Fitting a nanobody to a ChlI/MoxR AAA lid domain

Look first at a glutamate near the end of a target helix, where a nanobody loop gathers its backbone around a single residue. The target is a ChlI/MoxR AAA lid domain-containing protein from Verrucomicrobiales. Nothing here has been assayed; all structures and effects on binding are predictions.

The target sequence: MKTLIKEVANIRISDELRRYIVALSNATRSIEEVQLSASPRASLSLMKLSQALSLFEGRDFVTPETIQQVAPDVIAHRLVISPEAKFNGLTGRTIVETILEETPVPV

The starting nanobody: QVQLVETGGGLVQTGGSLRLSCKASGRTSFLYPIGWFRQAPGKERDFVAKIGPILGTTTYADSVKGRFTISRDNASNMVYLLMNNLKPEDTAVYYCAAAPPGRRSGISEEEYEYWGQGTQVTVSS

Computed backbone of the complex, before any changes:
Amino acid sequence: MKTLIKEVANIRISDELRRYIVALSNATRSIEEVQLSASPRASLSLMKLSQALSLFEGRDFVTPETIQQVAPDVIAHRLVISPEAKFNGLTGRTIVETILEETPVPV
Amino acid sequence: QVQLVETGGGLVQTGGSLRLSCKASGRTSFLYPIGWFRQAPGKERDFVAKIGPILGTTTYADSVKGRFTISRDNASNMVYLLMNNLKPEDTAVYYCAAAPPGRRSGISEEEYEYWGQGTQVTVSS
Repeated sequence: MKTLIKEVANIRISDELRRYIVALSNATRSIEEVQLSASPRASLSLMKLSQALSLFEGRDFVTPETIQQVAPDVIAHRLVISPEAKFNGLTGRTIVETILEETPVPV
Repeated sequence: QVQLVETGGGLVQTGGSLRLSCKASGRTSFLYPIGWFRQAPGKERDFVAKIGPILGTTTYADSVKGRFTISRDNASNMVYLLMNNLKPEDTAVYYCAAAPPGRRSGISEEEYEYWGQGTQVTVSS
């Protein structure tokens, strides 16, 4: 347990990718019918899960692709979607995928 | 259901400018990516520009980059296409269209579910 936590924390993540994570979390504030705290907790969870996935895949660093892979699972369940949007077939996952499409990816 | 209505087409001289407007209606229309396409007589419908619903991220066809600007006002449910330095090859019927939200390129007409009636833009020599 303690050894895995230390190994995850040692997975490198650049300042550019940290800002990218914050941008993804903050993007939900632009949606009138969505209530998500773009809180440090959401960004921290996204960072830690990206580091953990990187470790399990045998890397010592996070990539943009890793963040994009985990973001739907982290962010979608935090969204409160209006009944109208749900009736029209919109889901938290769909919204996160739209945010991923719109958000510039660091090089 | 999303309904789209274009306005602002007309006749303009080469080098001139026009601004097209697309009014979207429907309870969740502000959640849809909006694109502009154009169709010259006898040609296929070509992508012009798109704008995302959340961050307003834009994509332009190479033929219009630097001349056209797409913008979006969610408060009024309006999308605008400002066309500067118009050329005769810009002559076409211009359509606005809405695509389902998600990860998609947004440059292919097949990705768009709802379409306006079109507005004619004619650029004279």

Numbering runs sequentially along each chain, with no antibody scheme. Our glutamate is target Glu102, hydrogen-bonded to the backbone of binder residues Ile54 through Thr57 in CDR2. The binder's CDR1 meets target Glu33, Glu84 and Leu90, while CDR3 lies along target Glu97, Thr98, Leu100 and Glu101. Every replacement is made in the binder, and each mutant is compared with the template, the best design so far.

How does R103H change binding to the target? It is predicted to erode binding. In CDR3, Arg103 lies against target Glu97, Leu100 and Glu101 and forms salt bridges with the glutamates, whereas histidine only grazes Glu101. A shorter, mostly neutral side chain seems poorly suited to this acidic stretch, and arginine stays.

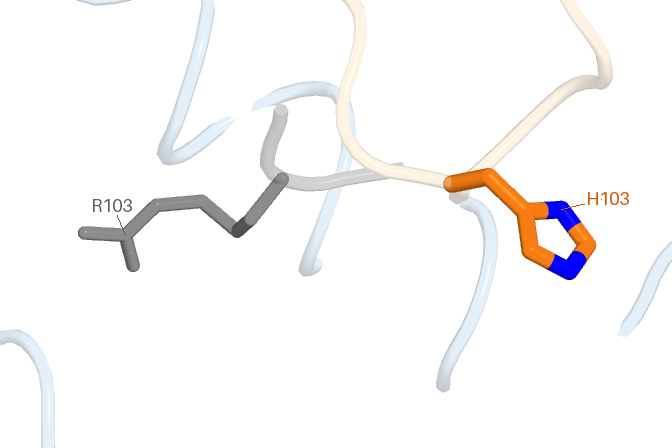
R103H, with the old binder laid onto the new pose, shows the old side chain in gray and the new in orange, while target residues, blue in other close-ups, are too distant to draw. Dashes in these pictures mark polar contacts in a single prediction; the text goes by what most predictions agree on, which may be fewer bonds.

Is the L55W mutant a poorer binder than the template? Yes, it is predicted to be poorer. Tryptophan keeps this CDR2 leucine's contacts with target Ala27, Glu102 and Thr103 and adds a hydrogen bond to Thr103. Elsewhere, binder Pro53 leaves target Thr98, while binder Leu31 gains target Ile31 and Thr98. The bulky ring may shift how the loops sit, so leucine remains.

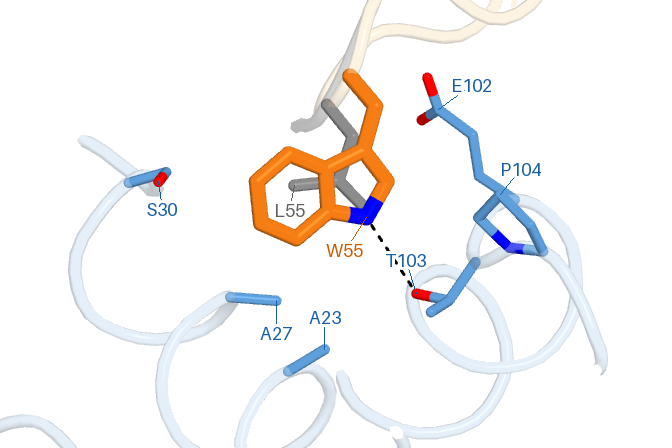
L55W is shown with target residues including Ala27, Glu102 and Thr103.

In which direction does S105G shift affinity? Downward, according to the prediction. Serine and glycine alike make only glancing contact with target Glu101, so the contacts do not explain the loss. Glycine may leave CDR3 too flexible, and the template keeps serine.

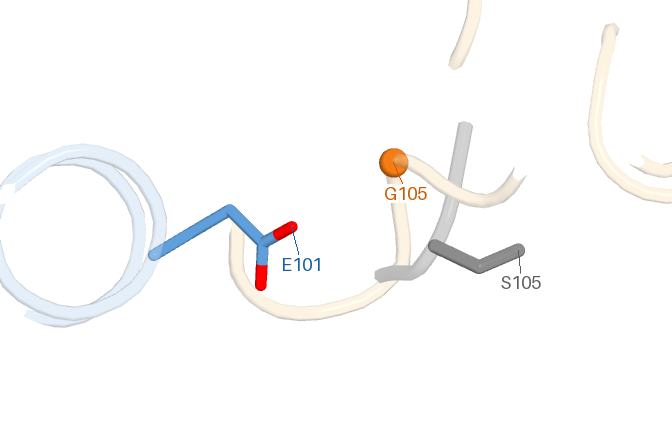
S105G is shown beside target Glu101.

Is P101A an improvement or a regression? A regression in computed binding. Pro101 in CDR3 rests on target Leu90, but alanine merely brushes target Thr94 and Thr98. Binder Lys50 also loses its salt bridge to target Glu101, and binder Arg103 stops packing against target Glu97 and Leu100. Proline, which stays, probably helps set the shape of the loop.

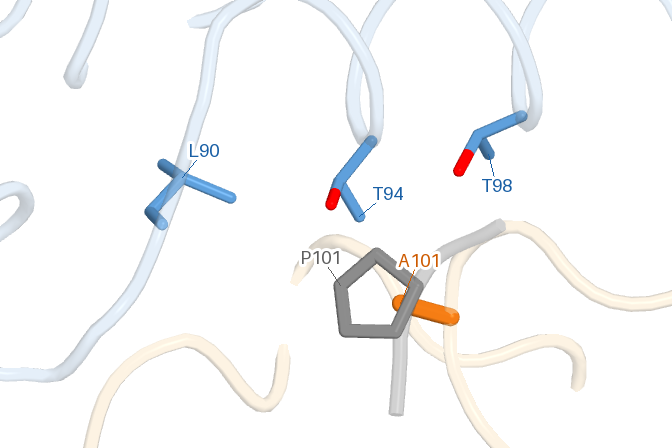
P101A appears with target Leu90, Thr94 and Thr98.

Would a mutant carrying L31I and I54F bind less well than the template? No, it is expected to bind better. In CDR1, isoleucine touches target Leu90 as leucine did. In CDR2, phenylalanine keeps target Ile31, Thr98 and the backbone bond to Glu102, while trading target Ile99 for Ile95. The ring may fill this hydrophobic patch better, but we cannot divide the credit between the replacements. Both enter the template.

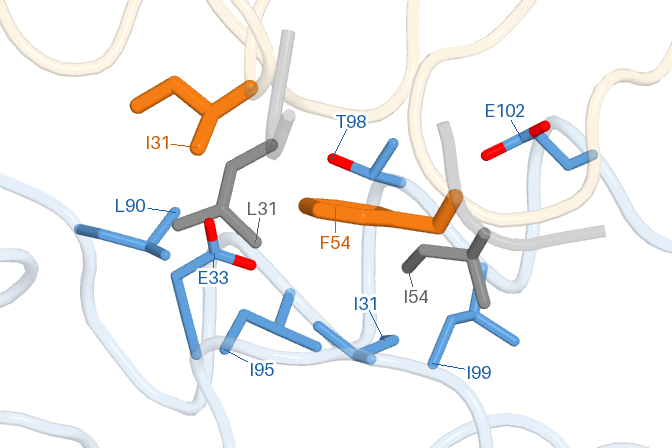
L31I and I54F appear with target residues including Ile31, Leu90, Ile95 and Thr98.

What does T28I do to binding? It leaves predicted binding about as it is. Either side chain at this CDR1 position leans on target Asn88, which suggests that the threonine hydroxyl contributes little. The template is unchanged.

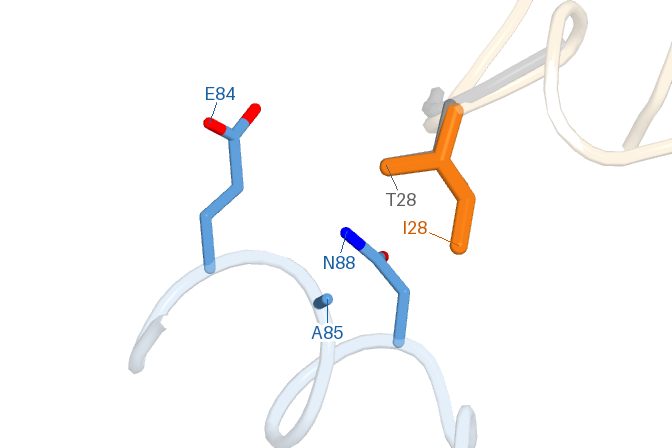
T28I is shown near target Glu84, Ala85 and Asn88.

Is L55Y a poorer binder than the template? Yes, far poorer in the prediction. Leucine fits against target Ala27 and Glu102, with a backbone bond to the latter. The tyrosine mutant cannot be placed reliably on the target, so we have no new contacts to read. As with tryptophan, an aromatic ring may be too large here, and leucine stays.

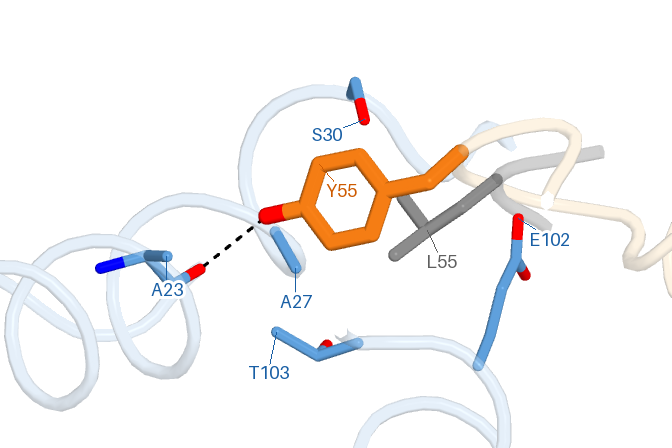
L55Y is drawn with target Ala23, Ala27, Ser30, Glu102 and Thr103.

Which way does G52S move affinity? Sharply downward, as modelled. Gly52 in CDR2 hardly meets target Glu102, whereas serine presses against it and forms a hydrogen bond. Yet binder Gly56 and Thr57 lose their backbone bonds to that same glutamate. The added side chain apparently disturbs a better arrangement than it creates, so glycine is kept.

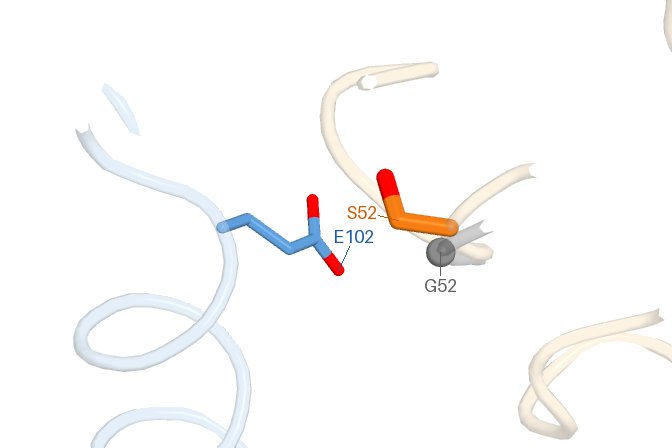
G52S is shown beside target Glu102.

Does F30R improve on the template or fall behind it? It improves predicted binding. Phenylalanine in CDR1 lies against target Glu33 with no charge to offer it. Arginine lies along target Glu32 and forms salt bridges with Glu32 and Glu33, and binder Ile31 now reaches Glu33 as well. Matching the charge of this acidic loop is the likely benefit, and Arg30 joins the template.

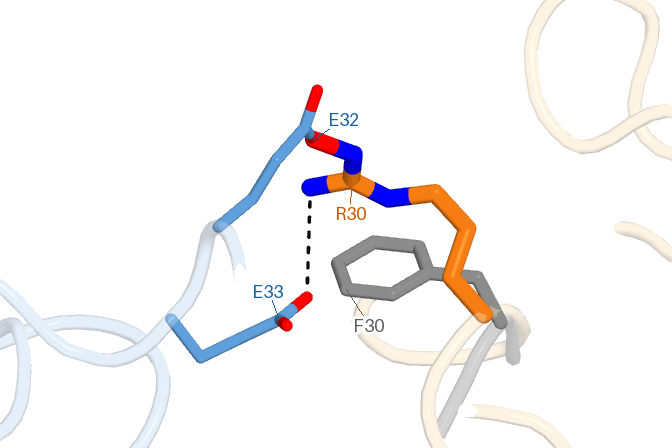
F30R appears with target Glu32 and Glu33.

Would R103N bind less well than the template? Yes, less well by prediction. Here Arg103 stretches across target Glu97, Leu100 and Glu101, although without its earlier salt bridges. Asparagine keeps the glutamates but misses Leu100. Taken with histidine, this suggests that reach matters, perhaps alongside positive charge. Arginine remains.

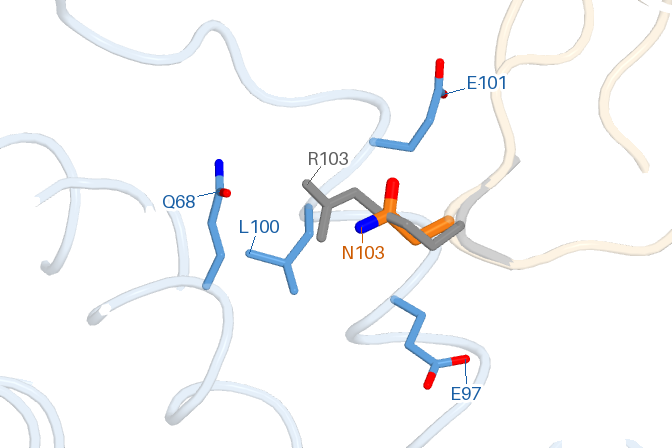
R103N is shown with target Gln68, Glu97, Leu100 and Glu101.

How do P53I and R104K together change binding? They are predicted to erode it severely. Isoleucine keeps the CDR2 proline's contact with target Thr98 and adds a backbone bond to target Glu102. In CDR3, lysine skims target Glu101 just as arginine did. Binder Arg27 gains target Phe87, but binder Gly56 and Thr57 lose their backbone bonds to Glu102. A reshaped CDR2 is a plausible cause, though neither replacement is tested alone, and neither is kept.

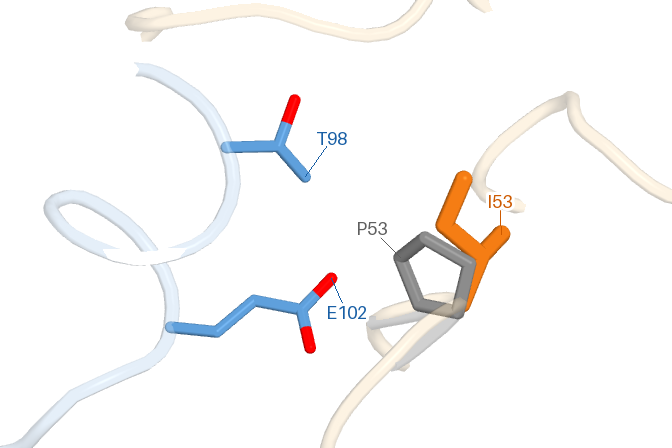
P53I is drawn with target Thr98 and Glu102.

Is S105A a poorer binder than the template? No, it is computed to be about equivalent. Alanine, like serine, scarcely contacts target Glu101. The hydroxyl therefore seems dispensable, which fits the idea that glycine's trouble is flexibility. The template retains serine.

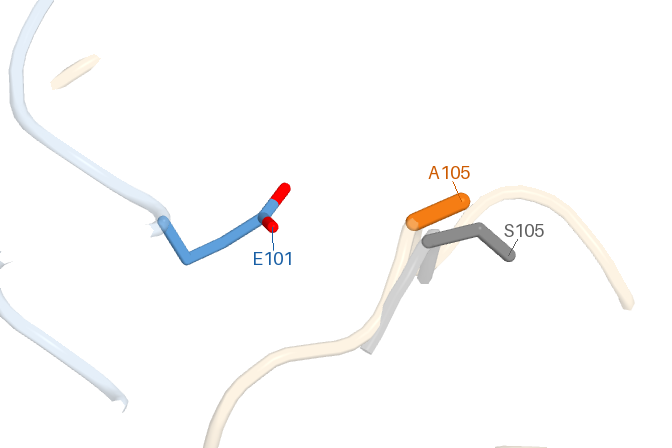
S105A is shown beside target Glu101.

Where does affinity go with G52L and F54I? Steeply down, in the prediction. Leucine at 52 presses on target Glu101 and Glu102, while isoleucine at 54 gives up target Ile95 and lies against Ile99 and Glu102. Binder Arg27 gains target Asn88, and binder Ser105 hydrogen-bonds to target Glu101. However, binder Leu55 leaves target Ala27, and binder Thr57 loses its packing and its backbone bond to Glu102. Crowding at 52 would echo the serine mutant, but the change at 54 may also contribute. Both are dropped.

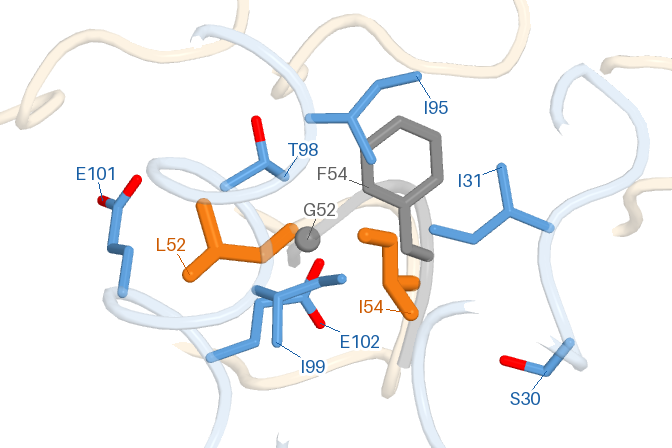
G52L and F54I appear with target residues including Ile95, Ile99, Glu101 and Glu102.

Is P101Q a step forward or back? A step back in modelled binding. Proline now sits against target Thr94, and glutamine contacts target Leu90 and Thr98 instead. Since a long side chain loses ground just as small alanine does, proline's constraint on the backbone may matter more than any particular contact. Proline stays.

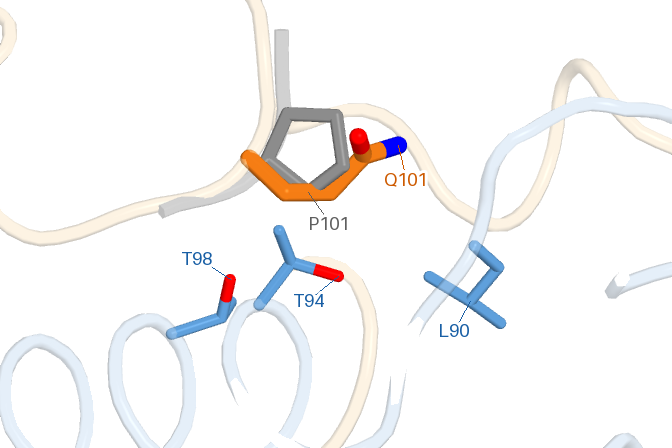
P101Q is shown with target Leu90, Thr94 and Thr98.

Would the mutant with F54Y and L55F bind less well? Yes, it is expected to bind far less well. Both positions keep their backbone bonds to target Glu102, and binder Pro101 gains target Leu90, but the tyrosine loses target Ile95 and the new phenylalanine loses target Thr103. A hydroxyl may be unwelcome in the hydrophobic patch, or a ring may again fit badly at 55. We cannot separate these effects, and the template stands.

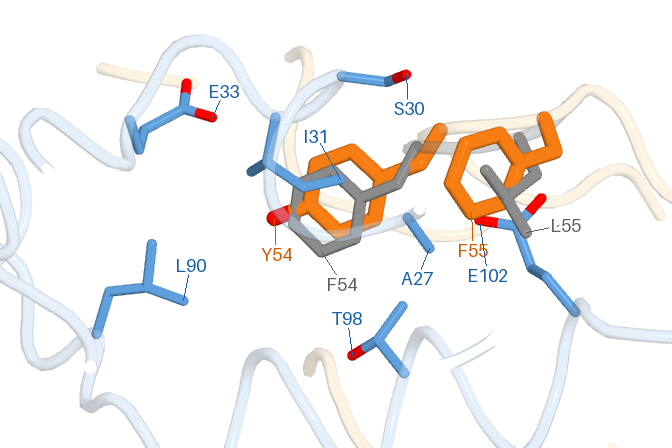
F54Y and L55F appear with target residues including Ala27, Ile31, Thr98 and Glu102.

What happens to binding with G52P and R103I? It is predicted to weaken greatly. In the template, Gly52 lies at the edge of target Glu102 and Arg103 spans target Glu97, Leu100 and Glu101. The mutant yields no trustworthy bound structure, so contacts cannot explain the result. Single replacements at both positions have already fared poorly, so either could contribute, and neither is adopted.

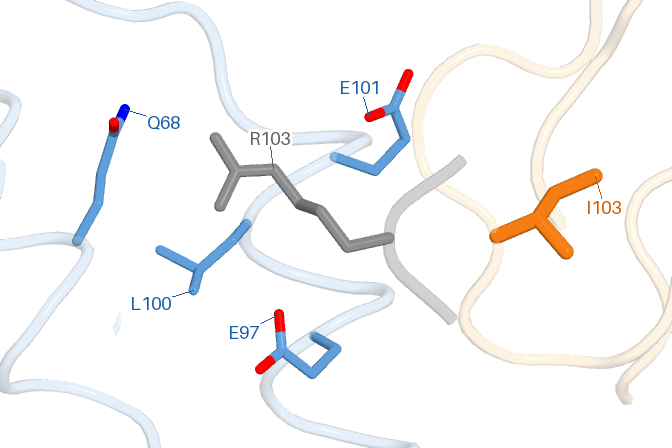
R103I is shown with the mutant laid onto the earlier design's pose, beside target Gln68, Glu97, Leu100 and Glu101.

Is I31L with P101S an improvement or a regression? A predicted regression. Leucine at binder position 31 keeps target Leu90 but loses Glu33. Serine gives up proline's packing against target Thr94 for faint contact with Leu90, Thr94 and Thr98. Losing proline fits the earlier results at 101, though leucine may share the cost. Neither replacement is kept.

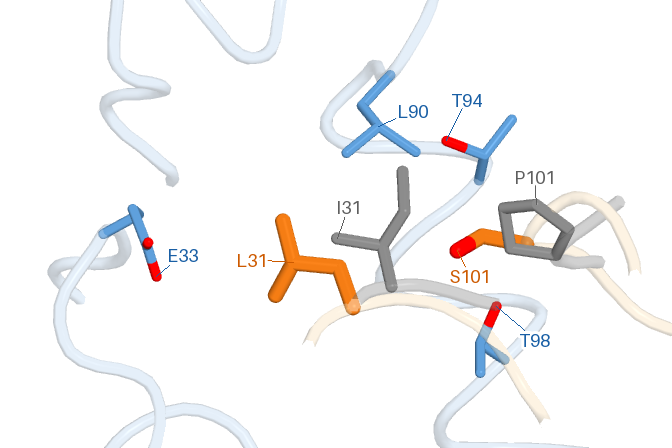
I31L and P101S appear with target Glu33, Leu90, Thr94 and Thr98.

The best design overall carries F30R, L31I and I54F. It is predicted to bind far better than the starting nanobody, with moderate confidence in the modelled interface.

Its sequence: QVQLVETGGGLVQTGGSLRLSCKASGRTSRIYPIGWFRQAPGKERDFVAKIGPFLGTTTYADSVKGRFTISRDNASNMVYLLMNNLKPEDTAVYYCAAAPPGRRSGISEEEYEYWGQGTQVTVSS

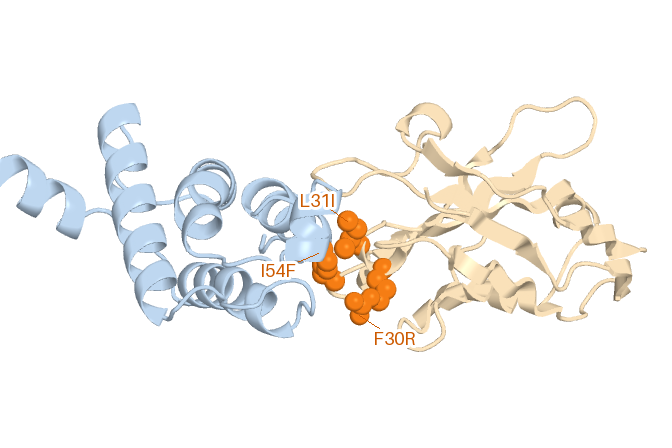
The whole final complex shows the target in pale blue and the binder in pale orange, with the side chains changed by F30R, L31I and I54F as orange spheres.

So what does this target want from a binder? The predictions favor a CDR2 backbone that cradles target Glu102 through binder positions 54 to 57, with glycine at 52 and probably proline at 53. They favor leucine at 55 against target Ala27, and phenylalanine at 54 on target Ile31, Ile95 and Thr98, although that gain is seen only together with isoleucine at binder position 31.

Around this center, they favor long, positive side chains facing acidic ones: binder Arg30 at target Glu32 and Glu33, and binder Arg103 along target Glu97 and Glu101. Binder Lys50 also pairs with target Glu101, though it is never varied. In CDR3, proline is preferred at 101, and 105 accepts serine or alanine, while CDR1 position 28 accepts threonine or isoleucine. The predictions argue against a side chain at 52, aromatic rings at 55, shorter residues at 103 and glycine at 105. Above all, they disfavor new contacts that come at the expense of the backbone's hold on target Glu102.